The target was a GST N-terminal domain-containing protein from Alphaproteobacteria.

Target sequence: MRLLASLTSPYARKLRVIVHELGLPVELVDTAPLDDGAELLAANPLGKVPALLRDGLPALVDSPVIARYLLSLSPGQTLLPPDGEAHWQALQGEAIVDGILDAAIIMRFNALQGVTSGLWIDRQRAAIARALAVLAERVGETVDYPALCTVIACEYLDLRWPDIAWRDHAALADLHARLAERPSLAATRPPV

Starting minibinder sequence: MKKSRKEIEETLAPMDELSDEEARQELAKVVGAETANAIMDLYNKHPRMRAGGRKKWLTRLVLI

The predicted pose of the binder on its target:
């Protein structure tokens, strides 16, 4: 299997972390989504990374779908509870992380078009602030998929929006200190 | 005309050595004058962005 991804995509990083944690035979294919390459557009009509190419099967797109597929390849995995309320709460944690990533990306591309303030930007920043507070309340002791996603979101904010002070949440600062040197997170950290 | 990654890297390389006005003029070559001023105003407003320097933040925003 081949994962079409950029090295700075936080959505792709969620999947690269799963691949590393489970030792899955997935090759990373460094892909710039803005190049509109034929392989990417054939796999994902939305032109977004990540996209997972599978031998003899249709490509899978969107990081939550790909994440569940990859986790299903290791039945003994402990990152995502298989069912029940714990399963739904883990997926809810991922969705909140993805919302932070979405808002950060909206802010970036607006800034690249000269829009750095105003109602729409303020709404993105406020949403990130509320979402970080919710993730801080959800931090537990277990190293699971949503905990790894939370660290990915915090590190993405360090990359793009260092003015967003997620470390002011003691629970997030503690989670990051516990997990930042975990091999899957260290190996997938965006280049500087 | 769209600039290459290498041309953008060369434009951003001296950013920490430039004055604010010089930095705005150089960034304008990549994103246009109005966009350059909006980006630099944001940078100057936030101490955490300034602490990392112009080159670091602009590289992360524009290039990677």
């Amino acid at each position: 299997m081949r994962l079409l991804a950029s090295l700075t995509s936080p959505y792709a990083r969620k999947l690269r972390v799963i691949v590393h944690e489970l030792g899955l035979p997935v090759e990373l294919v460094d892909t710039a989504p803005l190049d509109d390459g034929a392989e990417l557009l054939a796999a994902n009509p939305l032109g977004k990374v990540p996209a997972l190419l599978r031998d003899g099967l249709p490509a899978l797109v969107d990081s939550p779908v790909i994440a569940r597929y990859l986790l299903s390849l290791s039945p003994g995995q402990t990152l995502l509870p298989p069912d029940g309320e714990a399963h739904w709460q883990a997926l809810q944690g991922e969705a909140i992380v993805d919302g932070i990533l979405d808002a950060a990306i909206i802010m970036r591309f607006n800034a690249l078009q000269g829009v750095t303030s105003g109602l729409w930007i303020d709404r993105q920043r406020a949403a990130i602030a509320r979402a970080l507070a919710v993730l801080a309340e959800r931090v537990g002791e277990t190293v699971d998929y949503p905990a790894l996603c939370t660290v990915i979101a915090c590190e993405y904010l360090d990359l793009r929006w260092p003015d967003i002070a997620w470390r002011d949440h003691a629970a997030l600062a503690d989670l990051h200190a516990r997990l930042a040197e975990r091999p899957s997170l260290a190996a997938t950290r965006p280049p500087v | 005309m769209k600039k290459s990654r290498k041309e953008i890297e060369e434009t951003l390389a001296p950013m920490d050595e430039l004055s604010d006005e010089e930095a705005r003029q150089e960034l304008a070559k990549v994103v246009g004058a109005e966009t350059a001023n909006a980006i630099m105003d944001l940078y100057n407003k936030h101490p955490r962005m300034r602490a990392g320097g112009r080159k670091k933040w602009l590289t992360r925003l524009v290039l990677i």

All structures and binding effects were computed rather than measured, and may be mistaken.

Following R60L+V62M, predicted affinity fell sharply relative to the baseline, initially the starting design. Binder Arg60 had hydrogen-bonded to the backbone of target Asp158 and lain against Leu159, while binder Val62 only grazed the target. Leucine cannot form that side-chain bond, a possible cause, but the mutant could not be placed reliably.

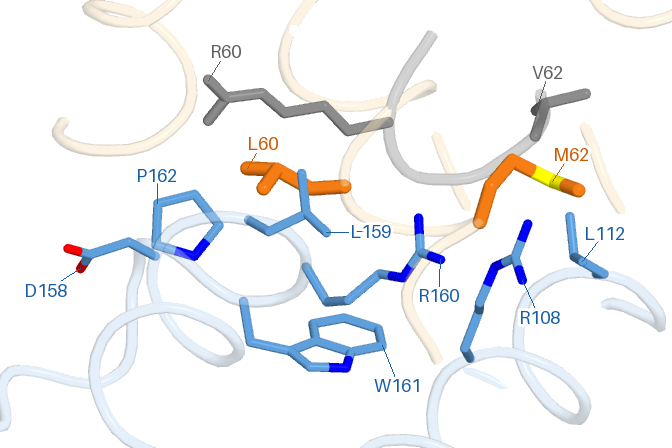
R60L+V62M overlaid on the baseline pose near target Arg108, Asp158 and Leu159, with old side chains gray, new ones orange and target residues blue. These views use one predicted model apiece and draw its polar contacts as dashes; a bond that most other predictions lack is treated as absent in the text.

Computationally, the M49D+I64V mutant bound less well than the baseline, and its position was uncertain. Binder Met49 had touched target Trp161 and Asp163, and binder Ile64 had touched target Val192. An aspartate beside Asp163 may have been repelled, although the two edits were not separated.

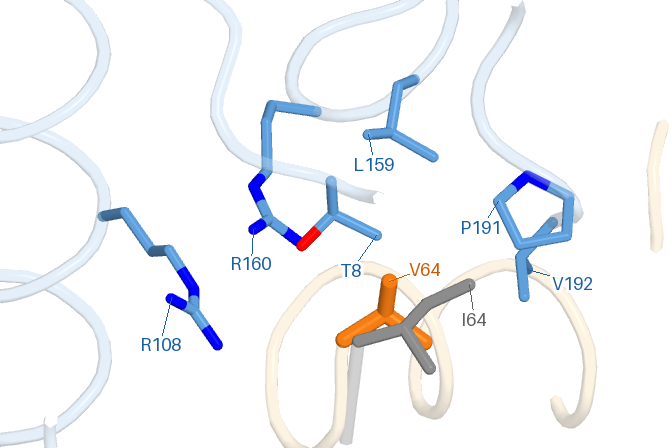
I64V near target Thr8, Arg160 and Val192.

Under R48M+I64L, the modelled interface became much weaker, with no dependable binding geometry. Binder Arg48 had rested on target Pro162, Asp163 and Ala165. Methionine removed a positive charge near that aspartate, while leucine altered the branching beside target Val192; either could have contributed.

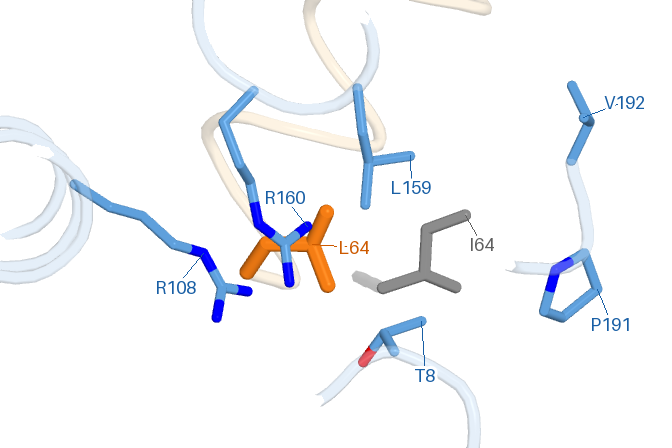
I64L overlaid on the baseline pose near target Thr8, Arg160 and Val192.

The sequence containing R48P+L63E was predicted to bind more loosely. The binder again lost Arg48, and its Leu63, which had only brushed target Arg108, became acidic. Proline may have constrained the loop, but the new contacts could not be established.

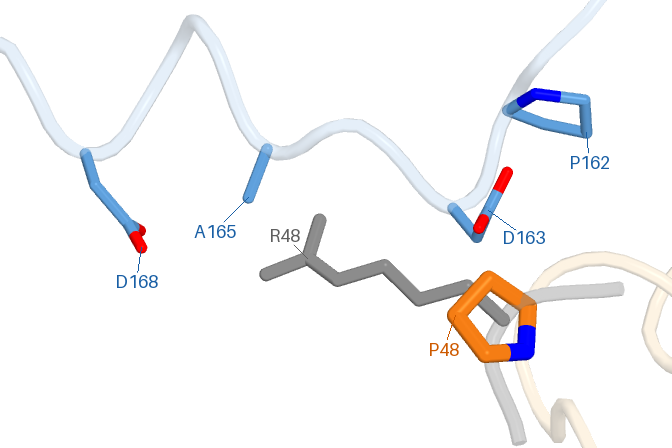
R48P near target Pro162, Asp163 and Ala165.

Predicted affinity dropped steeply following A38L+I39H. In the binder's third helix, Ala38 had sat against target Gly114, and Ile39 against target Ala111. Such close approaches to small residues may tolerate added bulk or polarity poorly, though no trustworthy pose was available to confirm this.

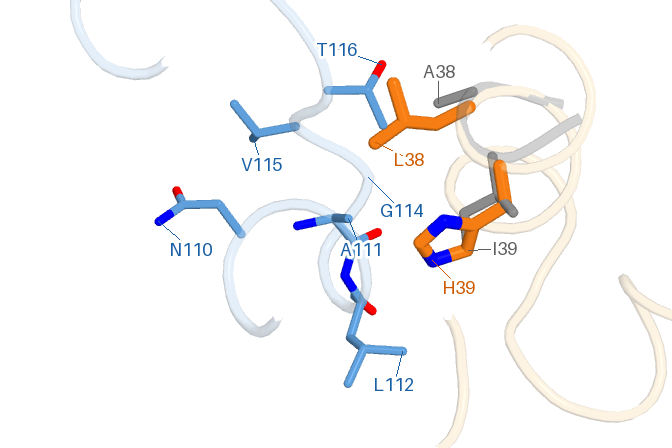
A38L+I39H overlaid on the baseline pose near target Ala111 and Gly114.

In the calculations, T35N+I39W+L42Q+W57Y compared very unfavorably with the baseline and left the binder without a settled orientation. Binder Thr35, Ile39 and Leu42 had together covered target Ala111, Leu112, Gly114, Thr116 and Trp161, while binder Trp57 bonded to the backbone of target Arg160. Extra bulk and polarity plausibly disrupted this largely nonpolar packing.

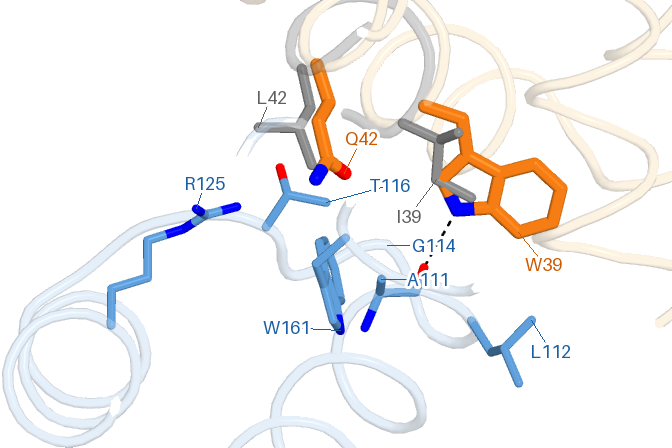
L42Q+I39W near target Ala111, Thr116 and Trp161.

Under M40L+H46R, the predicted interface became stronger, and this mutant became the baseline. Binder His46 had simply touched target Asp163; the longer, positively charged arginine added a salt bridge to it, despite the like charge of target Arg125 nearby. Binder Trp57 also gained contact with target Trp161, while binder Arg48 left target Pro162. Binder position 40 made no steady contact before or after, so the salt bridge was a plausible but unisolated explanation.

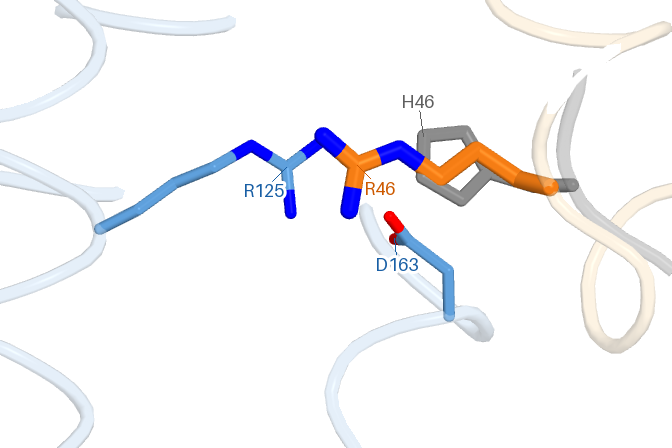
H46R near target Arg125 and Asp163.

The sequence containing R46E+W57Y+R60Q+I64S was predicted to bind far more loosely and could not be positioned with confidence. Glutamate replaced the binder's salt-bridge partner for target Asp163 with a presumably repulsive charge. The other edits shrank side chains that had covered target Leu159, Trp161, Pro162 and Val192, so several losses may have accumulated.

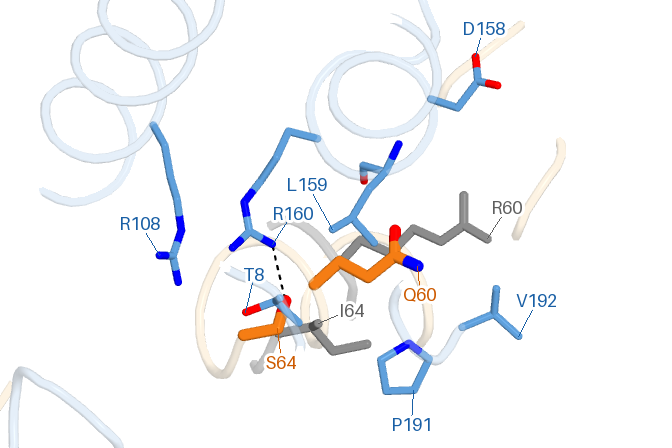
I64S+R60Q near target Asp158, Leu159, Arg160 and Val192.

Following L42H+W57F, computed affinity decreased greatly. Binder His42 kept leucine's contacts with target Thr116 and Trp161 and added a hydrogen bond to Arg125. Binder Phe57, however, only skimmed target Arg160, losing tryptophan's bond to that backbone and its packing against Trp161 and Pro162. The new bond apparently could not offset the lost packing, the cost of a polar ring beside Trp161, or both.

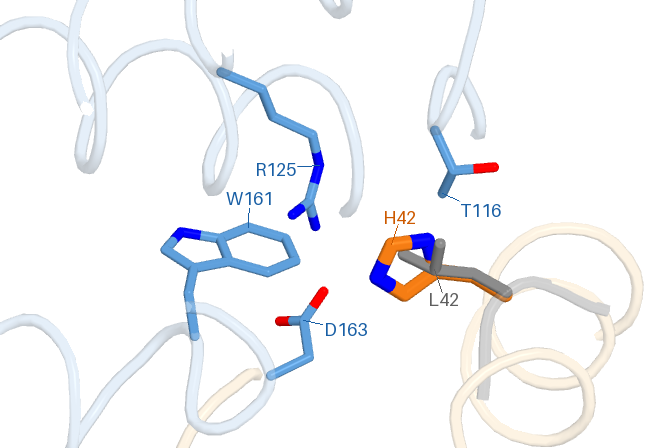
L42H near target Thr116, Arg125 and Trp161.

Computationally, the binder carrying L42V+R48V+W57Y+R60K bound much less favorably than the baseline, in no well-defined arrangement. Baseline Arg48 had formed a salt bridge with target Asp168, which valine cannot make. The other edits kept their broad chemical character but shortened the side chains, perhaps loosening the fit along target Asp158 to Pro162.

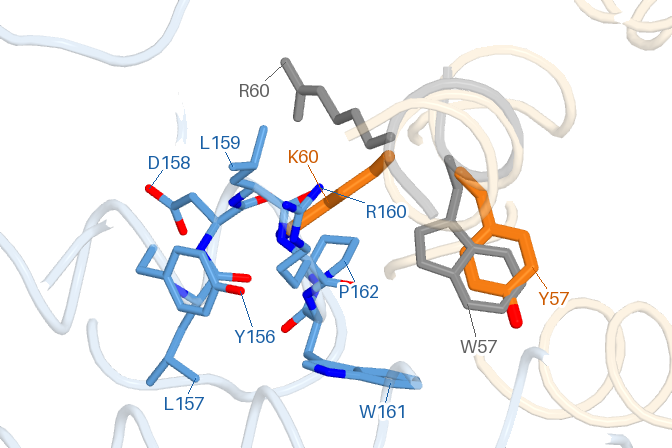
R60K+W57Y overlaid on the baseline pose near target Asp158, Arg160 and Pro162.

With G52I+I64P, the modelled interface strengthened, and both edits were carried forward. Binder Ile52 reached target Pro162, supplying a nonpolar contact that glycine had lacked. Binder Pro64 gave up packing against target Val192 but kept backbone hydrogen bonds to Thr8 and Arg160. Binder Leu61 lost its packing against target Arg108, yet the backbones of binder Val62 and Leu63 gained bonds to that arginine, and Leu63 also to target Arg160. Either region could have supplied the gain.

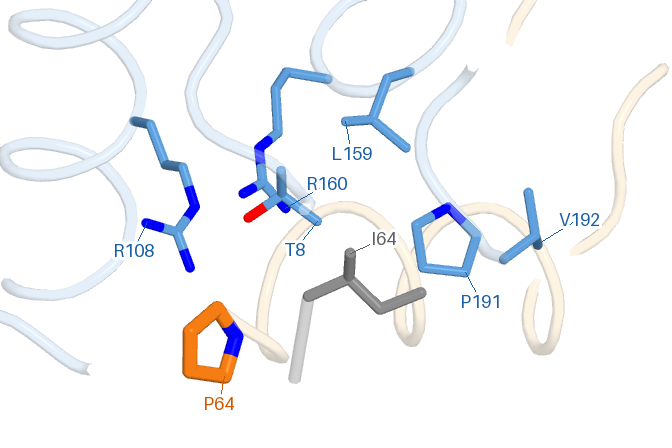
I64P near target Thr8, Arg108, Arg160 and Val192.

The R48K+L61I sequence was predicted to bind much more loosely. Binder Lys48 still touched target Asp163 but lost Ala165 and the salt bridge to Asp168, suggesting that charge alone did not reproduce arginine's reach. Binder Ile61 added contacts with target Arg108 and Arg160, but packing was lost between binder Arg46 and target Asp163, and between binder Trp57 and target Trp161. Isoleucine's branching near the backbone may have disturbed the fourth helix.

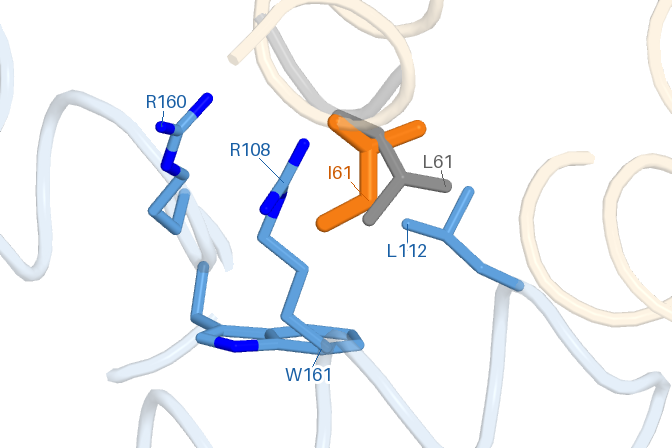
L61I near target Arg108, Arg160 and Trp161.

Expected affinity decreased following L61M+L63K. Both binder positions kept their backbone bonds, and Met61 added packing against target Arg108. However, binder Trp57 lost its hold on target Arg160 and Trp161, and binder Val62 its bond to Arg108. A more flexible methionine, or a lysine close to the target's arginines, may have unsettled this segment.

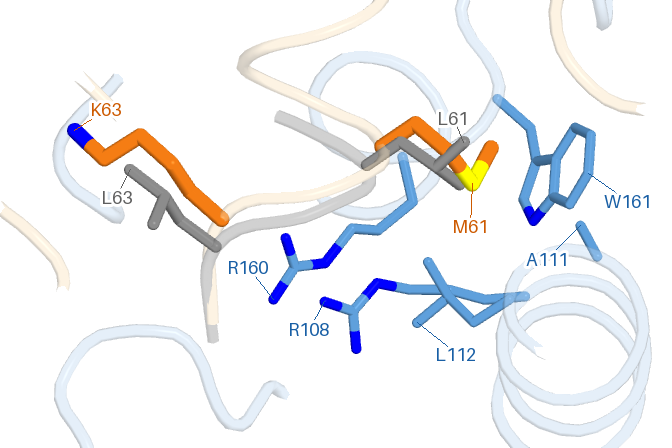
L61M+L63K near target Arg108, Arg160 and Trp161.

Computationally, the T11A+P47I+M49P+W57F mutant bound more favorably than the baseline and replaced it. Binder Ile47 gained packing against target Pro162 and Asp163, as binder Arg48 and Pro49 withdrew from the interface. Hydrogen bonds appeared from binder Arg50 to the backbone of target Asp163, and from the backbone of binder Ala38 to target Thr116. Binder Phe57 retained only target Pro162, and binder Ala11 made no steady contact. Relocating the proline may have reshaped the loop advantageously, and tryptophan's hydrogen bond was evidently dispensable in this setting.

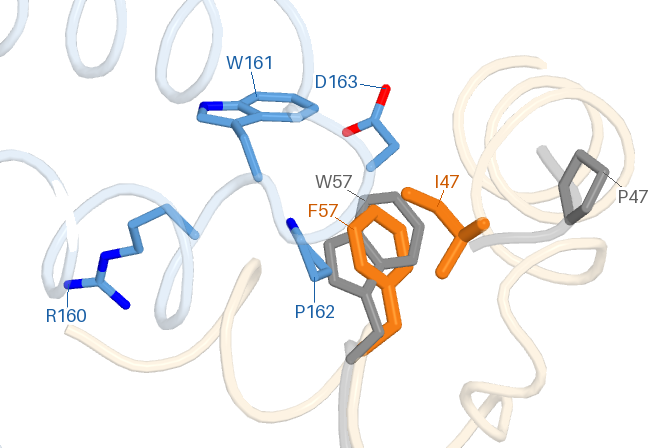
W57F+P47I near target Trp161, Pro162 and Asp163.

Under I52V+P64H, the predicted interface became stronger, giving a new baseline. The smaller binder Val52 still reached target Pro162. Binder Pro64 had made only marginal contact in the preceding baseline, whereas His64 restored backbone bonds to target Thr8 and Arg160 and lay against Val192. Binder Phe57 and Leu61 gained target Trp161 and Leu112, respectively, and binder Arg60 bonded to the backbone of target Val192. These gains apparently outweighed the loss of binder Leu63's backbone bonds.

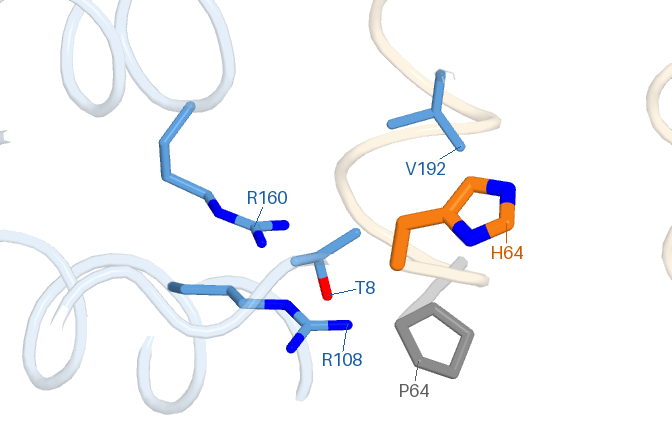
P64H near target Thr8, Arg160 and Val192.

The sequence containing E17D+A38K+R46Y+V62F bound more loosely in the model. Binder Tyr46 touched target Asp163 but could not form the salt bridge, and binder Lys38 lost the backbone bond to target Thr116. Binder Phe62 reached target Leu112 as binder Thr35 left it, and binder Phe57 lost target Pro162. Binder position 17 stayed outside the interface. The new aromatic contact seemingly did not repay these losses.

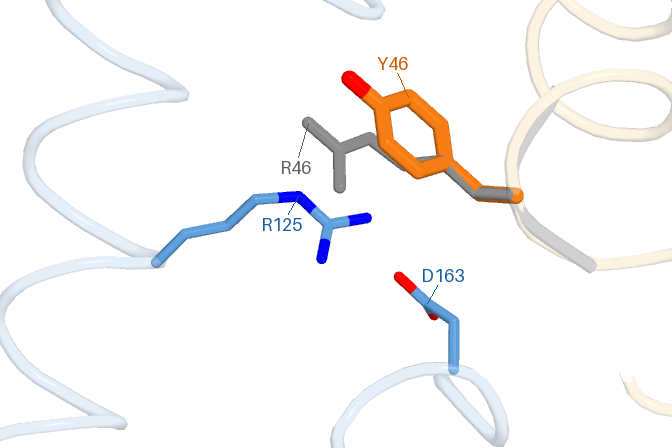
R46Y near target Arg125 and Asp163.

Following T35V+L42A, predicted affinity decreased. Binder Val35 kept threonine's contacts and added target Gln113, but binder Ala42 no longer reached target Trp161, and binder Phe57 lost target Pro162. Reduced nonpolar coverage of those rings was the likely cost.

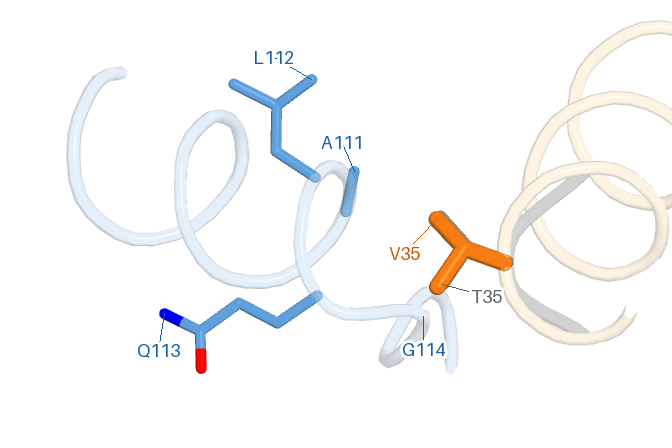
T35V near target Leu112, Gln113 and Gly114.

The best design overall therefore carried T11A+M40L+H46R+P47I+M49P+G52V+W57F+I64H, and was predicted to bind far better than the starting design, with a confidently modelled interface.

Final sequence: MKKSRKEIEEALAPMDELSDEEARQELAKVVGAETANAILDLYNKRIRPRAVGRKKFLTRLVLH

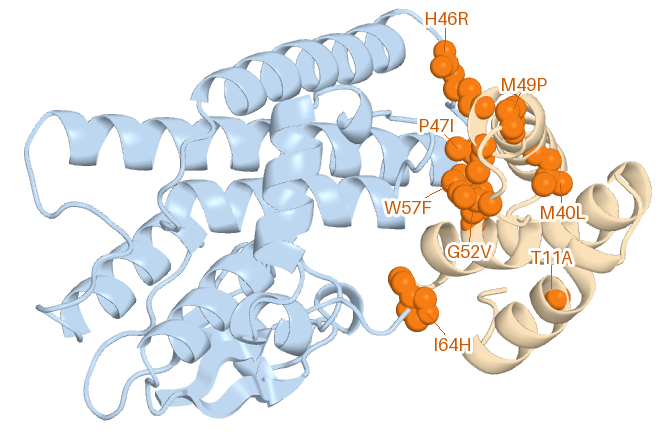
The final complex, with the target pale blue, the binder pale orange and side chains that differ from the start as orange spheres.

The predictions favored a binder that covered target Trp161 and Pro162 with nonpolar side chains: leucines at binder positions 42 and 61, branched residues at 47 and 52, and an aromatic ring at 57. They also favored binder Arg46 opposite target Asp163, and binder Thr35, a small Ala38 and an aliphatic Ile39 along target Ala111 to Thr116. At the binder's C-terminal end, Arg60, Leu61 and His64 together supplied backbone hydrogen bonds to target Thr8, Arg108 and Arg160. Mutants fared worse when they introduced acidic residues near target Asp163, enlarged binder position 38, made position 42 smaller or polar, or replaced Ile39, Arg60 or Leu61, the last two even conservatively. Because every mutant combined edits, each of these single-position preferences remained an inference.